The target is a DUF1488 domain-containing protein from Paraglaciecola.

Target sequence: MNQAIQILDGAVYKEDKQSLEIQALNSGQLIYCYINGADTKTLLSLYANHQFNIEELLETLIENEQMDNEGQIHLHIDQFT

Starting nanobody, numbered sequentially along the chain: QVQLQESGGGLVQAGGSLRLSCTYSGQISSIGLLGWFRQAPGKERETVATIFSFANVPQYADAVKGRFTISRDNAKDTVYLEMNSLKPEDTAVYYCASIKSARSRGEWDNWGQGTQVTVSS

Co-folded model of the target and the binder:
Amino acid sequence: MNQAIQILDGAVYKEDKQSLEIQALNSGQLIYCYINGADTKTLLSLYANHQFNIEELLETLIENEQMDNEGQIHLHIDQFT
Amino acid sequence: QVQLQESGGGLVQAGGSLRLSCTYSGQISSIGLLGWFRQAPGKERETVATIFSFANVPQYADAVKGRFTISRDNAKDTVYLEMNSLKPEDTAVYYCASIKSARSRGEWDNWGQGTQVTVSS
């Protein structure tokens, strides 16, 4: 387990981004992760039902530096099926 | 326990394409990642591509980026490797494998028997 990466508790839906926001730390640097493509209820249900798996996914993406030019991770609900 | 079986290997000319399939069965709800690995004679086994069992989010080795695509079909319990623009250096036995968690680093839990891919120049 890479202890430099920590997925923070508390996913929050952000209306202005129409996305579920999950925050992570990588060696103290804050990283923003967004899941979009569905309404608030569906995104929160996805996260509640699959939290361990989503955290592992995000840790993998951060470890492999699979982030955009702004250092953010963006995922779409259709990737989860 | 998870069982894996590869198919689709063969002989192909350089520049050609090939699609590998891997069916998985058994305790499939315990799978976190699925992956394709390869081993050429006299070389160490290396990762080619991996994908999460619950999300269509792939990872690729640098040597195959842009040429290979990993995908899965949950209805068929199958993971695929579409290989395009094949080169002689892609010649190897290709293995399908599964692991319970990405956090388990290093040793993958279950392996198929392998399928030979030979790329002629």

All structures and binding changes here are a computer model's predictions, not laboratory observations.

## Round 1: F52Y, F54L, A102R

In the binder's CDR2, F52 rested on target E56, L57 and T60, and F54 on target N53 and L57. A102, in CDR3, only grazed the same helix. The substitutions were predicted to weaken binding greatly, and the starting sequence remained the working design. No reliable complex emerged, perhaps because leucine covered less of the helix than the ring had.

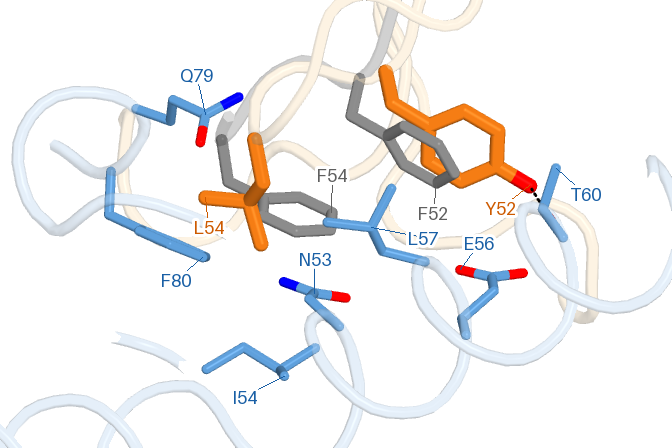
F54L and F52Y near target N53, E56, L57 and T60, with old side chains gray, new ones orange and target residues blue. Only one of the repeated predictions is pictured each time, with dashes for its possible hydrogen bonds; the text counts only contacts that most of the models share.

## Round 2: F54P, P58I, S101I

Besides F54, this round changed P58, which brushed target Q66, and S101, which hydrogen-bonded to target E56. Computed binding fell sharply, leaving the working design unchanged. The variant's position was uncertain, but proline constrains a loop and isoleucine has no hydroxyl to offer a glutamate.

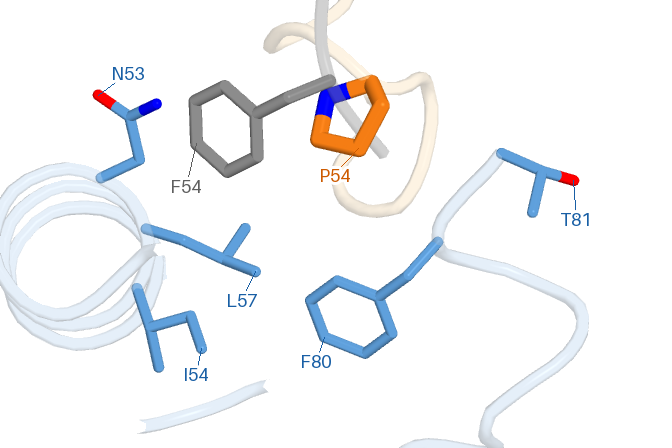
F54P, overlaid on the earlier pose, near target N53 and L57.

## Round 3: F54Y, P58Q, S101T

The same positions, facing target N53 and L57, Q66, and E56 respectively, received polar side chains. This was predicted to improve binding, and the variant became the working design.

Y54 kept the ring's packing and added hydrogen bonds to target E56 and the N53 backbone, plus a backbone-to-backbone bond with T81. The Q58 backbone and neighboring binder Q59 both bonded to target Q66, while T101 kept the bond to E56. Adding polar contacts while preserving the packing probably helped, though no single substitution can be credited.

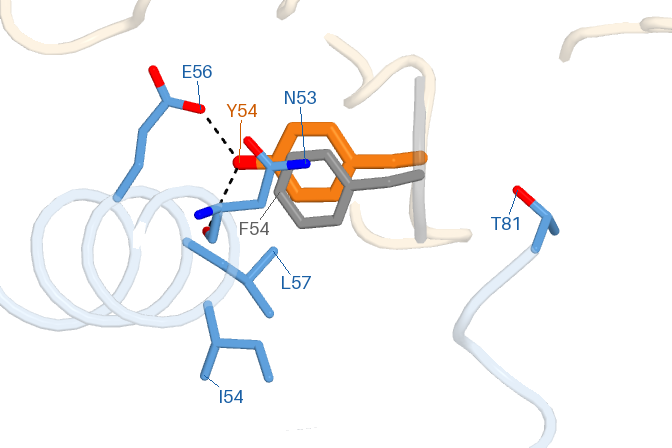
F54Y with target N53, E56, L57 and T81.

## Round 4: F52L, A55S, R105K

Binder F52 lay against the target helix, A55 lightly touched target L57, Q79 and F80, and R105 leaned on target N2. Predicted binding dropped steeply, and the round 3 design stayed. The model could not place the variant with confidence; a lost ring and a hydroxyl beside nonpolar residues are possible causes.

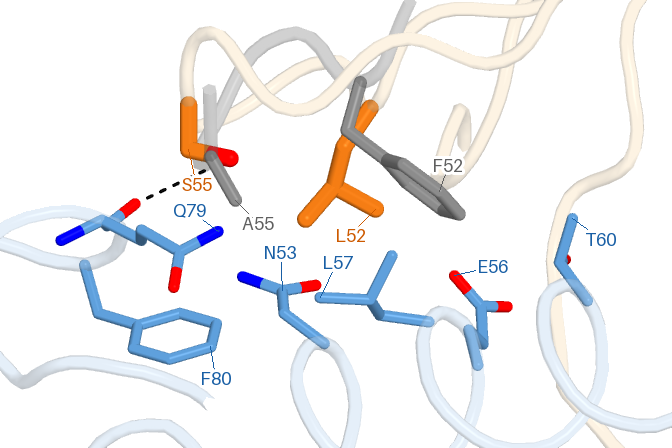
F52L and A55S near target L57, T60 and F80.

## Round 5: Y54G, V57P, R105T

Y54 supplied packing and hydrogen bonds, V57 sat on target L57 and L61, and R105 met target N2. Replacing them was predicted to impair binding severely, so none was kept. No dependable pose was found. Glycine removes the ring entirely, and proline may have distorted CDR2.

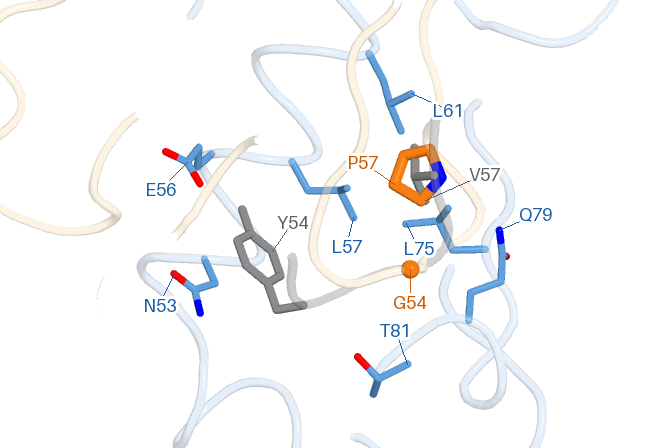
Y54G and V57P, overlaid on the earlier pose, near target N53, L57 and L61.

## Round 6: S53A, Y54R, R103Q

S53 skimmed target T81, and Y54 covered target N53 and L57. R103 formed salt bridges with target E55 and E59, packed on target F52 and E56, and bonded through its backbone to M1. Computed binding went far down, and the variant was dropped. Its placement was unresolved, though a charged arginine would plausibly suit target L57 less than a ring.

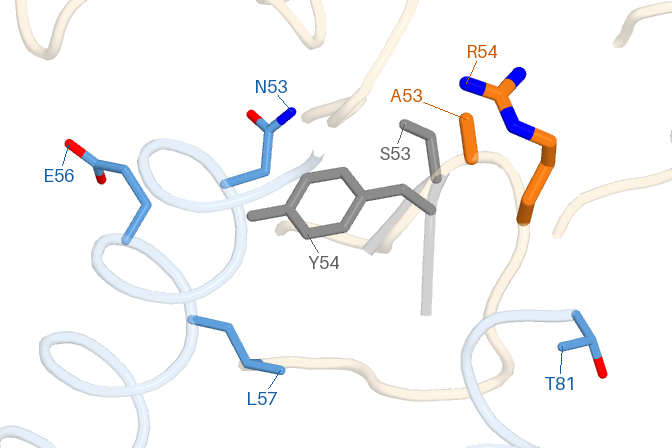
Y54R and S53A near target N53, L57 and T81.

## Round 7: Y54Q, Q59N, K100N

Along with Y54, this round altered Q59, which touched target T60 and bonded to Q66, and K100, which had no lasting contact. A large predicted weakening ruled the set out. The model gave no trustworthy arrangement. Glutamine lacks a broad flat face, and the shorter N59 may not have reached its partners.

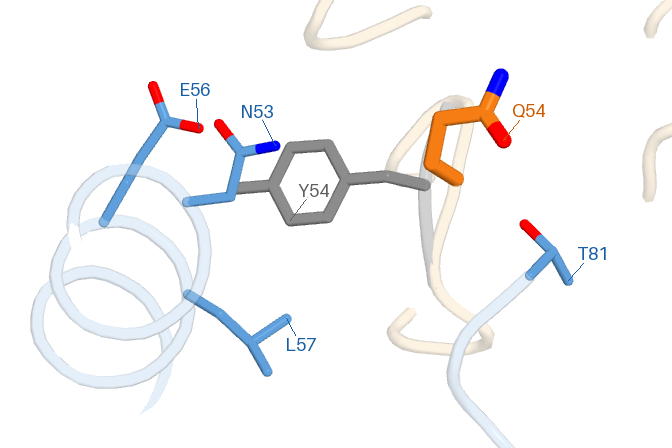
Y54Q, overlaid on the earlier pose, near target N53, E56 and L57.

## Round 8: Y54F, N56G, A102S

Y54 was hydrogen-bonded to target N53, E56 and T81, the N56 backbone to Q79, and the A102 backbone to E56. The combination was predicted to weaken binding substantially and was set aside.

F54 packed on target N53, I54, L57 and F80 without the tyrosine's bonds. G56 kept only the backbone-to-backbone link with Q79, and binder Q59 lost target Q66. New bonds from S102 to target T60 and framework R72 to T81 apparently did not compensate. Glycine may have loosened the loop.

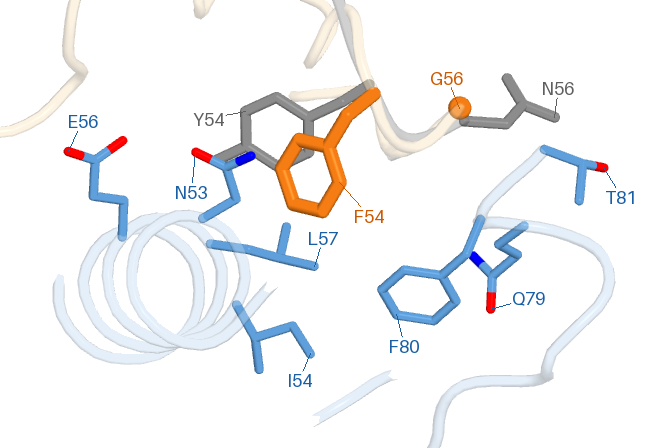
Y54F and N56G with target N53, L57, Q79 and F80.

## Round 9: F52W, Y54P, R103W

Binder F52 and Y54 both packed on target L57, while R103 paired with target E55 and E59. Computed binding declined heavily, and the working design stood. With no credible pose, the cause is unclear, but the tryptophans may have crowded the helix while proline removed the ring at 54.

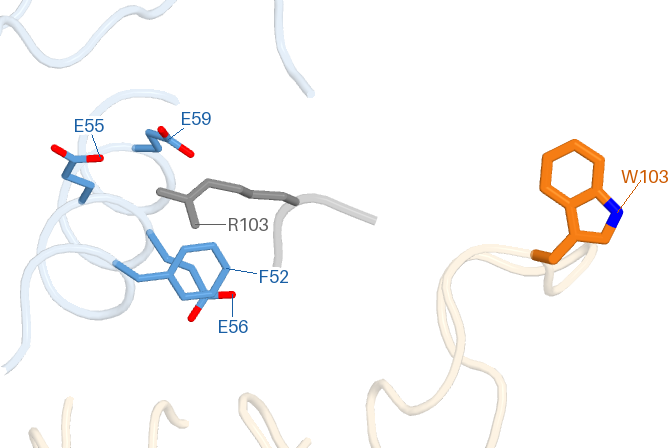
R103W, overlaid on the earlier pose, near target F52, E55, E56 and E59.

## Round 10: F52H, A55L, R105Y

Binder F52 covered target E56, L57 and T60, A55 sat close to target F80, and R105 touched target N2. The substitutions were predicted to impair binding markedly and were discarded. The binding geometry was uncertain. Histidine is more polar than phenylalanine, and leucine may be too large for position 55.

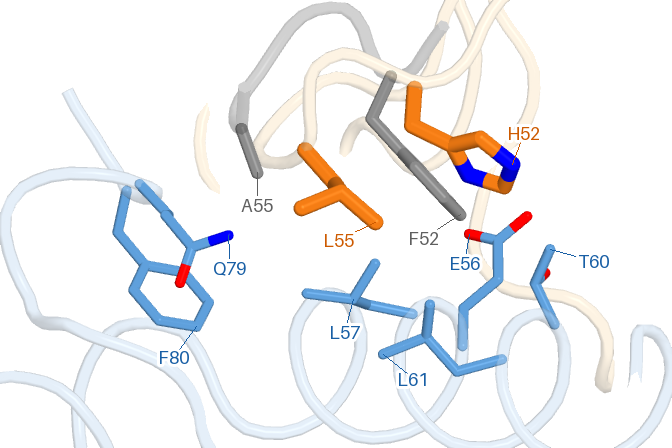
A55L and F52H near target L57, T60 and F80.

## Round 11: Y54A, N56Y, Q59S

These CDR2 residues spanned the site, with Y54 on target N53 and L57, N56 at Q79, and Q59 at T60 and Q66. Predicted binding was much weaker, and nothing carried forward. No pose was convincing, possibly because the small replacements at 54 and 59 gave up too much contact.

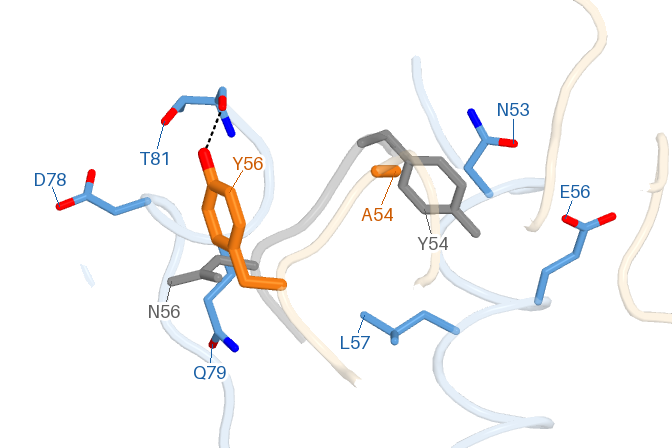
Y54A and N56Y near target N53, L57 and Q79.

## Round 12: Y54H, N56Y, R105M

Y54 again left its place on target N53 and L57, alongside changes to N56, bonded to Q79, and R105, resting on N2. Computed binding went down a long way, so the round 3 design remained.

Y56 preserved the backbone bonds to target Q79, but H54 packed only on N53, and M105 merely grazed N64. Binder Q59 gained a bond to N64 but left T60, and other packing on the helix thinned. Histidine seemed a poor cover for target L57.

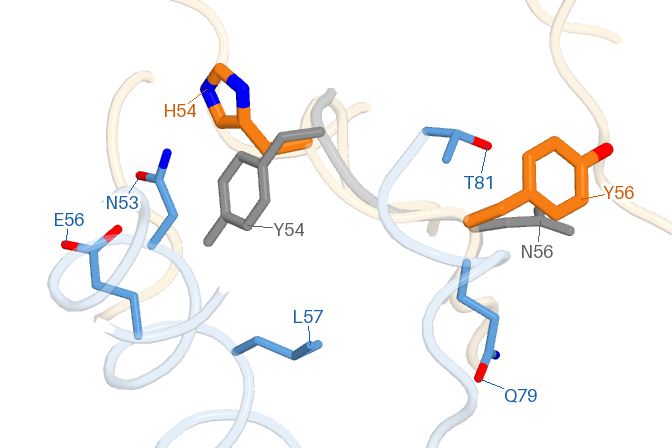
Y54H and N56Y with target N53, L57 and Q79.

## Round 13: Y54F, R103I, S104P

Y54 bonded to target N53 and E56, R103 held its salt bridges to E55 and E59, and S104 had no stable partner. The substitutions were predicted to strengthen binding, and this became the working design.

F54 retained the packing on target N53 and L57 and the backbone bond to T81. I103 packed on target E56 and E59, and P104 on T60. Binder R105 now formed a salt bridge with E59 and touched E63, and the A102 backbone bonded to T60. Some contacts went, including T101's bond to target E56.

Proline may have steadied CDR3 in a better fit, with R105 taking over the charge pairing. Since Y54F also appeared here, the loss in round 8 more likely involved its companions.

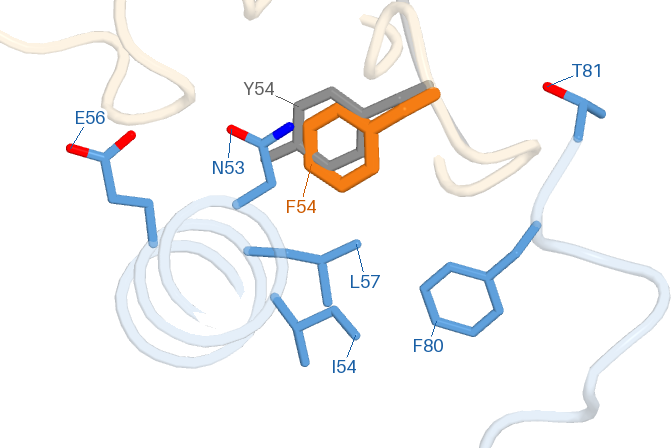
Y54F with target N53, E56, L57 and T81.

## Round 14: F54L, N56Y, I103D

F54 packed on target N53 and L57, N56 bonded to Q79, and I103 lay on E56 and E59. Computed binding plunged, and the round 13 design was retained. The complex could not be modelled reliably, but aspartate would be expected to repel those glutamates.

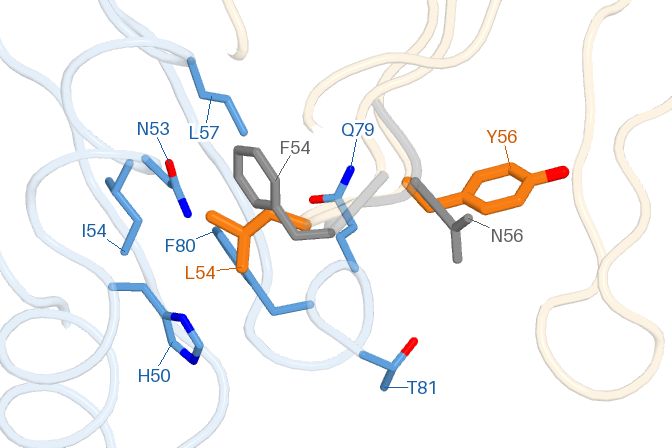
F54L and N56Y near target N53, L57 and Q79.

## Round 15: F52T, A55L, N56I

Binder F52 contacted target L57 and T60, A55 rested on F80, and N56 bonded to Q79. This set was predicted to weaken binding greatly and was not adopted. The pose was left in doubt. Threonine offers less packing surface, and branched side chains may have crowded the turn.

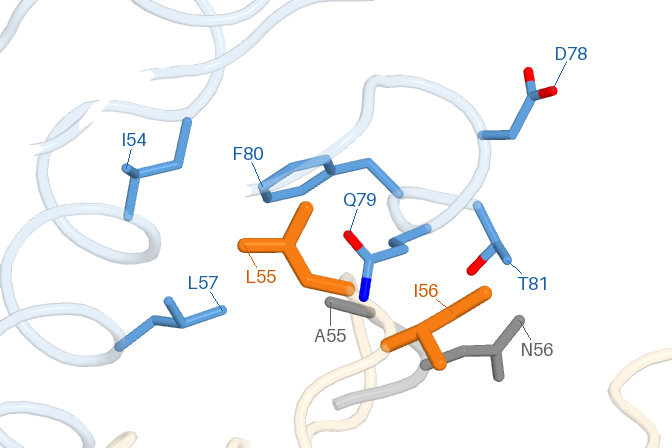
A55L and N56I, overlaid on the earlier pose, near target Q79 and F80.

## Round 16: Q58P, T101S, I103R

The Q58 backbone bonded to target Q66, T101 brushed E56, and I103 packed on E56 and E59. Restoring the starting residues was predicted to impair binding strongly, so the working design held.

P58 and S101 kept their predecessors' contacts, but R103 found no steady partner. Binder Q59 lost target T60 and Q66, and R72 lost T81. With P104 present, arginine may have been unable to regain its salt bridges.

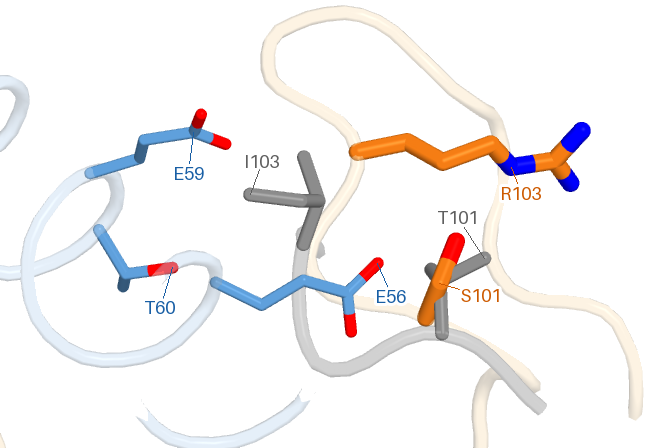
I103R and T101S with target E56, E59 and T60.

## Round 17: F54L, Q59T, P104L

F54 covered target N53 and L57, while Q59 and P104 both touched target T60. Predicted binding fell considerably, and the variant was passed over. It had no well-defined pose; losing the ring, glutamine's reach or proline's rigidity could each have contributed.

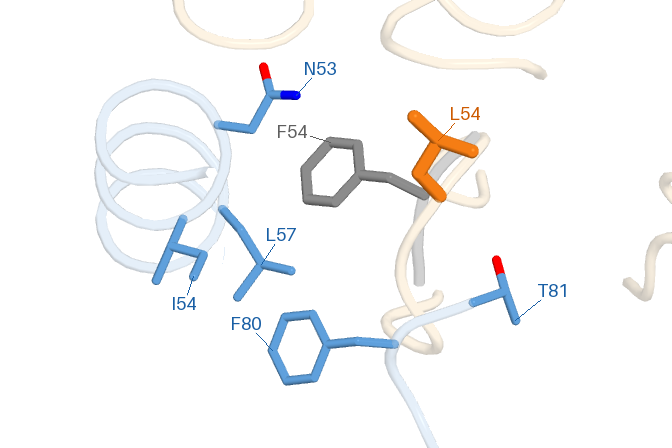
F54L, overlaid on the earlier pose, near target N53, L57 and F80.

## Round 18: F54K, Q58T, A102Y

F54 lay on target N53 and L57, the Q58 backbone bonded to Q66, and A102 sat against E56, its backbone bonding to E56 and T60. Computed binding went sharply down, leaving the working design in place. No secure placement emerged. Tyrosine may not fit so near the helix, and lysine would bring charge beside target L57.

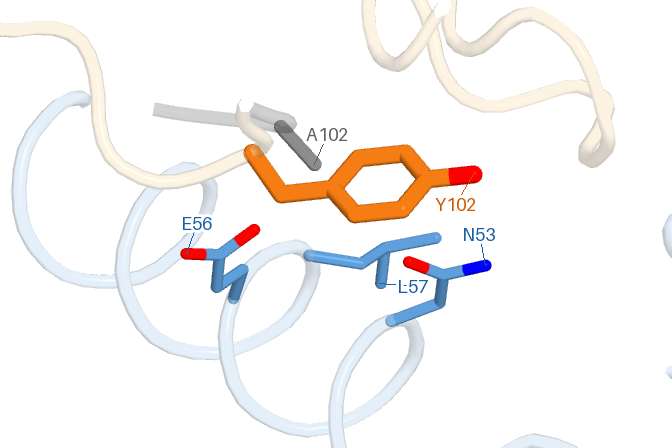
A102Y, overlaid on the earlier pose, near target N53, E56 and L57.

## The resulting design

The best design came from round 13, carrying P58Q, S101T, R103I and S104P relative to the start. It was predicted to bind far more strongly than the starting nanobody, with a confidently modelled interface.

Final sequence: QVQLQESGGGLVQAGGSLRLSCTYSGQISSIGLLGWFRQAPGKERETVATIFSFANVQQYADAVKGRFTISRDNAKDTVYLEMNSLKPEDTAVYYCASIKTAIPRGEWDNWGQGTQVTVSS

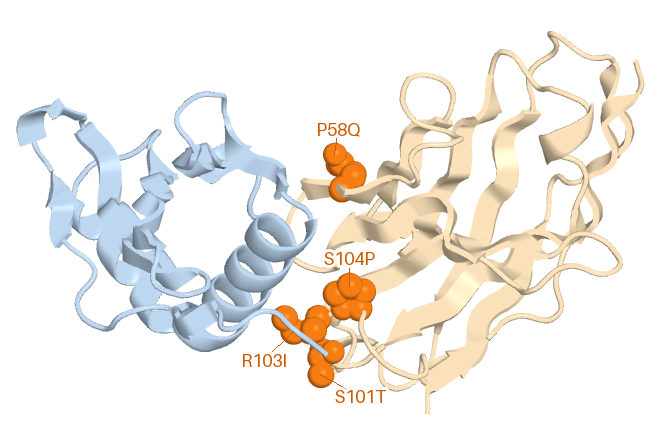
The final complex, with the target pale blue, the binder pale orange and side chains differing from the start as orange spheres.

## What this target wants

The predictions favor nonpolar packing on the target helix from N53 to L61: phenylalanine at binder position 52, phenylalanine or tyrosine at 54, and valine at 57. Around this patch they favor a small A55 against target F80, backbone bonds from N56 to Q79 and from Q58 to Q66, and Q59 reaching T60 and Q66. Framework R72 and N74 add hydrogen bonds to target T81.

In CDR3, they favor a small A102, I103 and P104 lying against the helix, and a positive R105 pairing with target E59 and E63.

They disfavor losing the six-membered rings at 52 and 54, adding bulk at 55 or 102, shortening Q59, and placing negative charge near the target's glutamates. Because substitutions always came in groups, these preferences are inferences from combinations.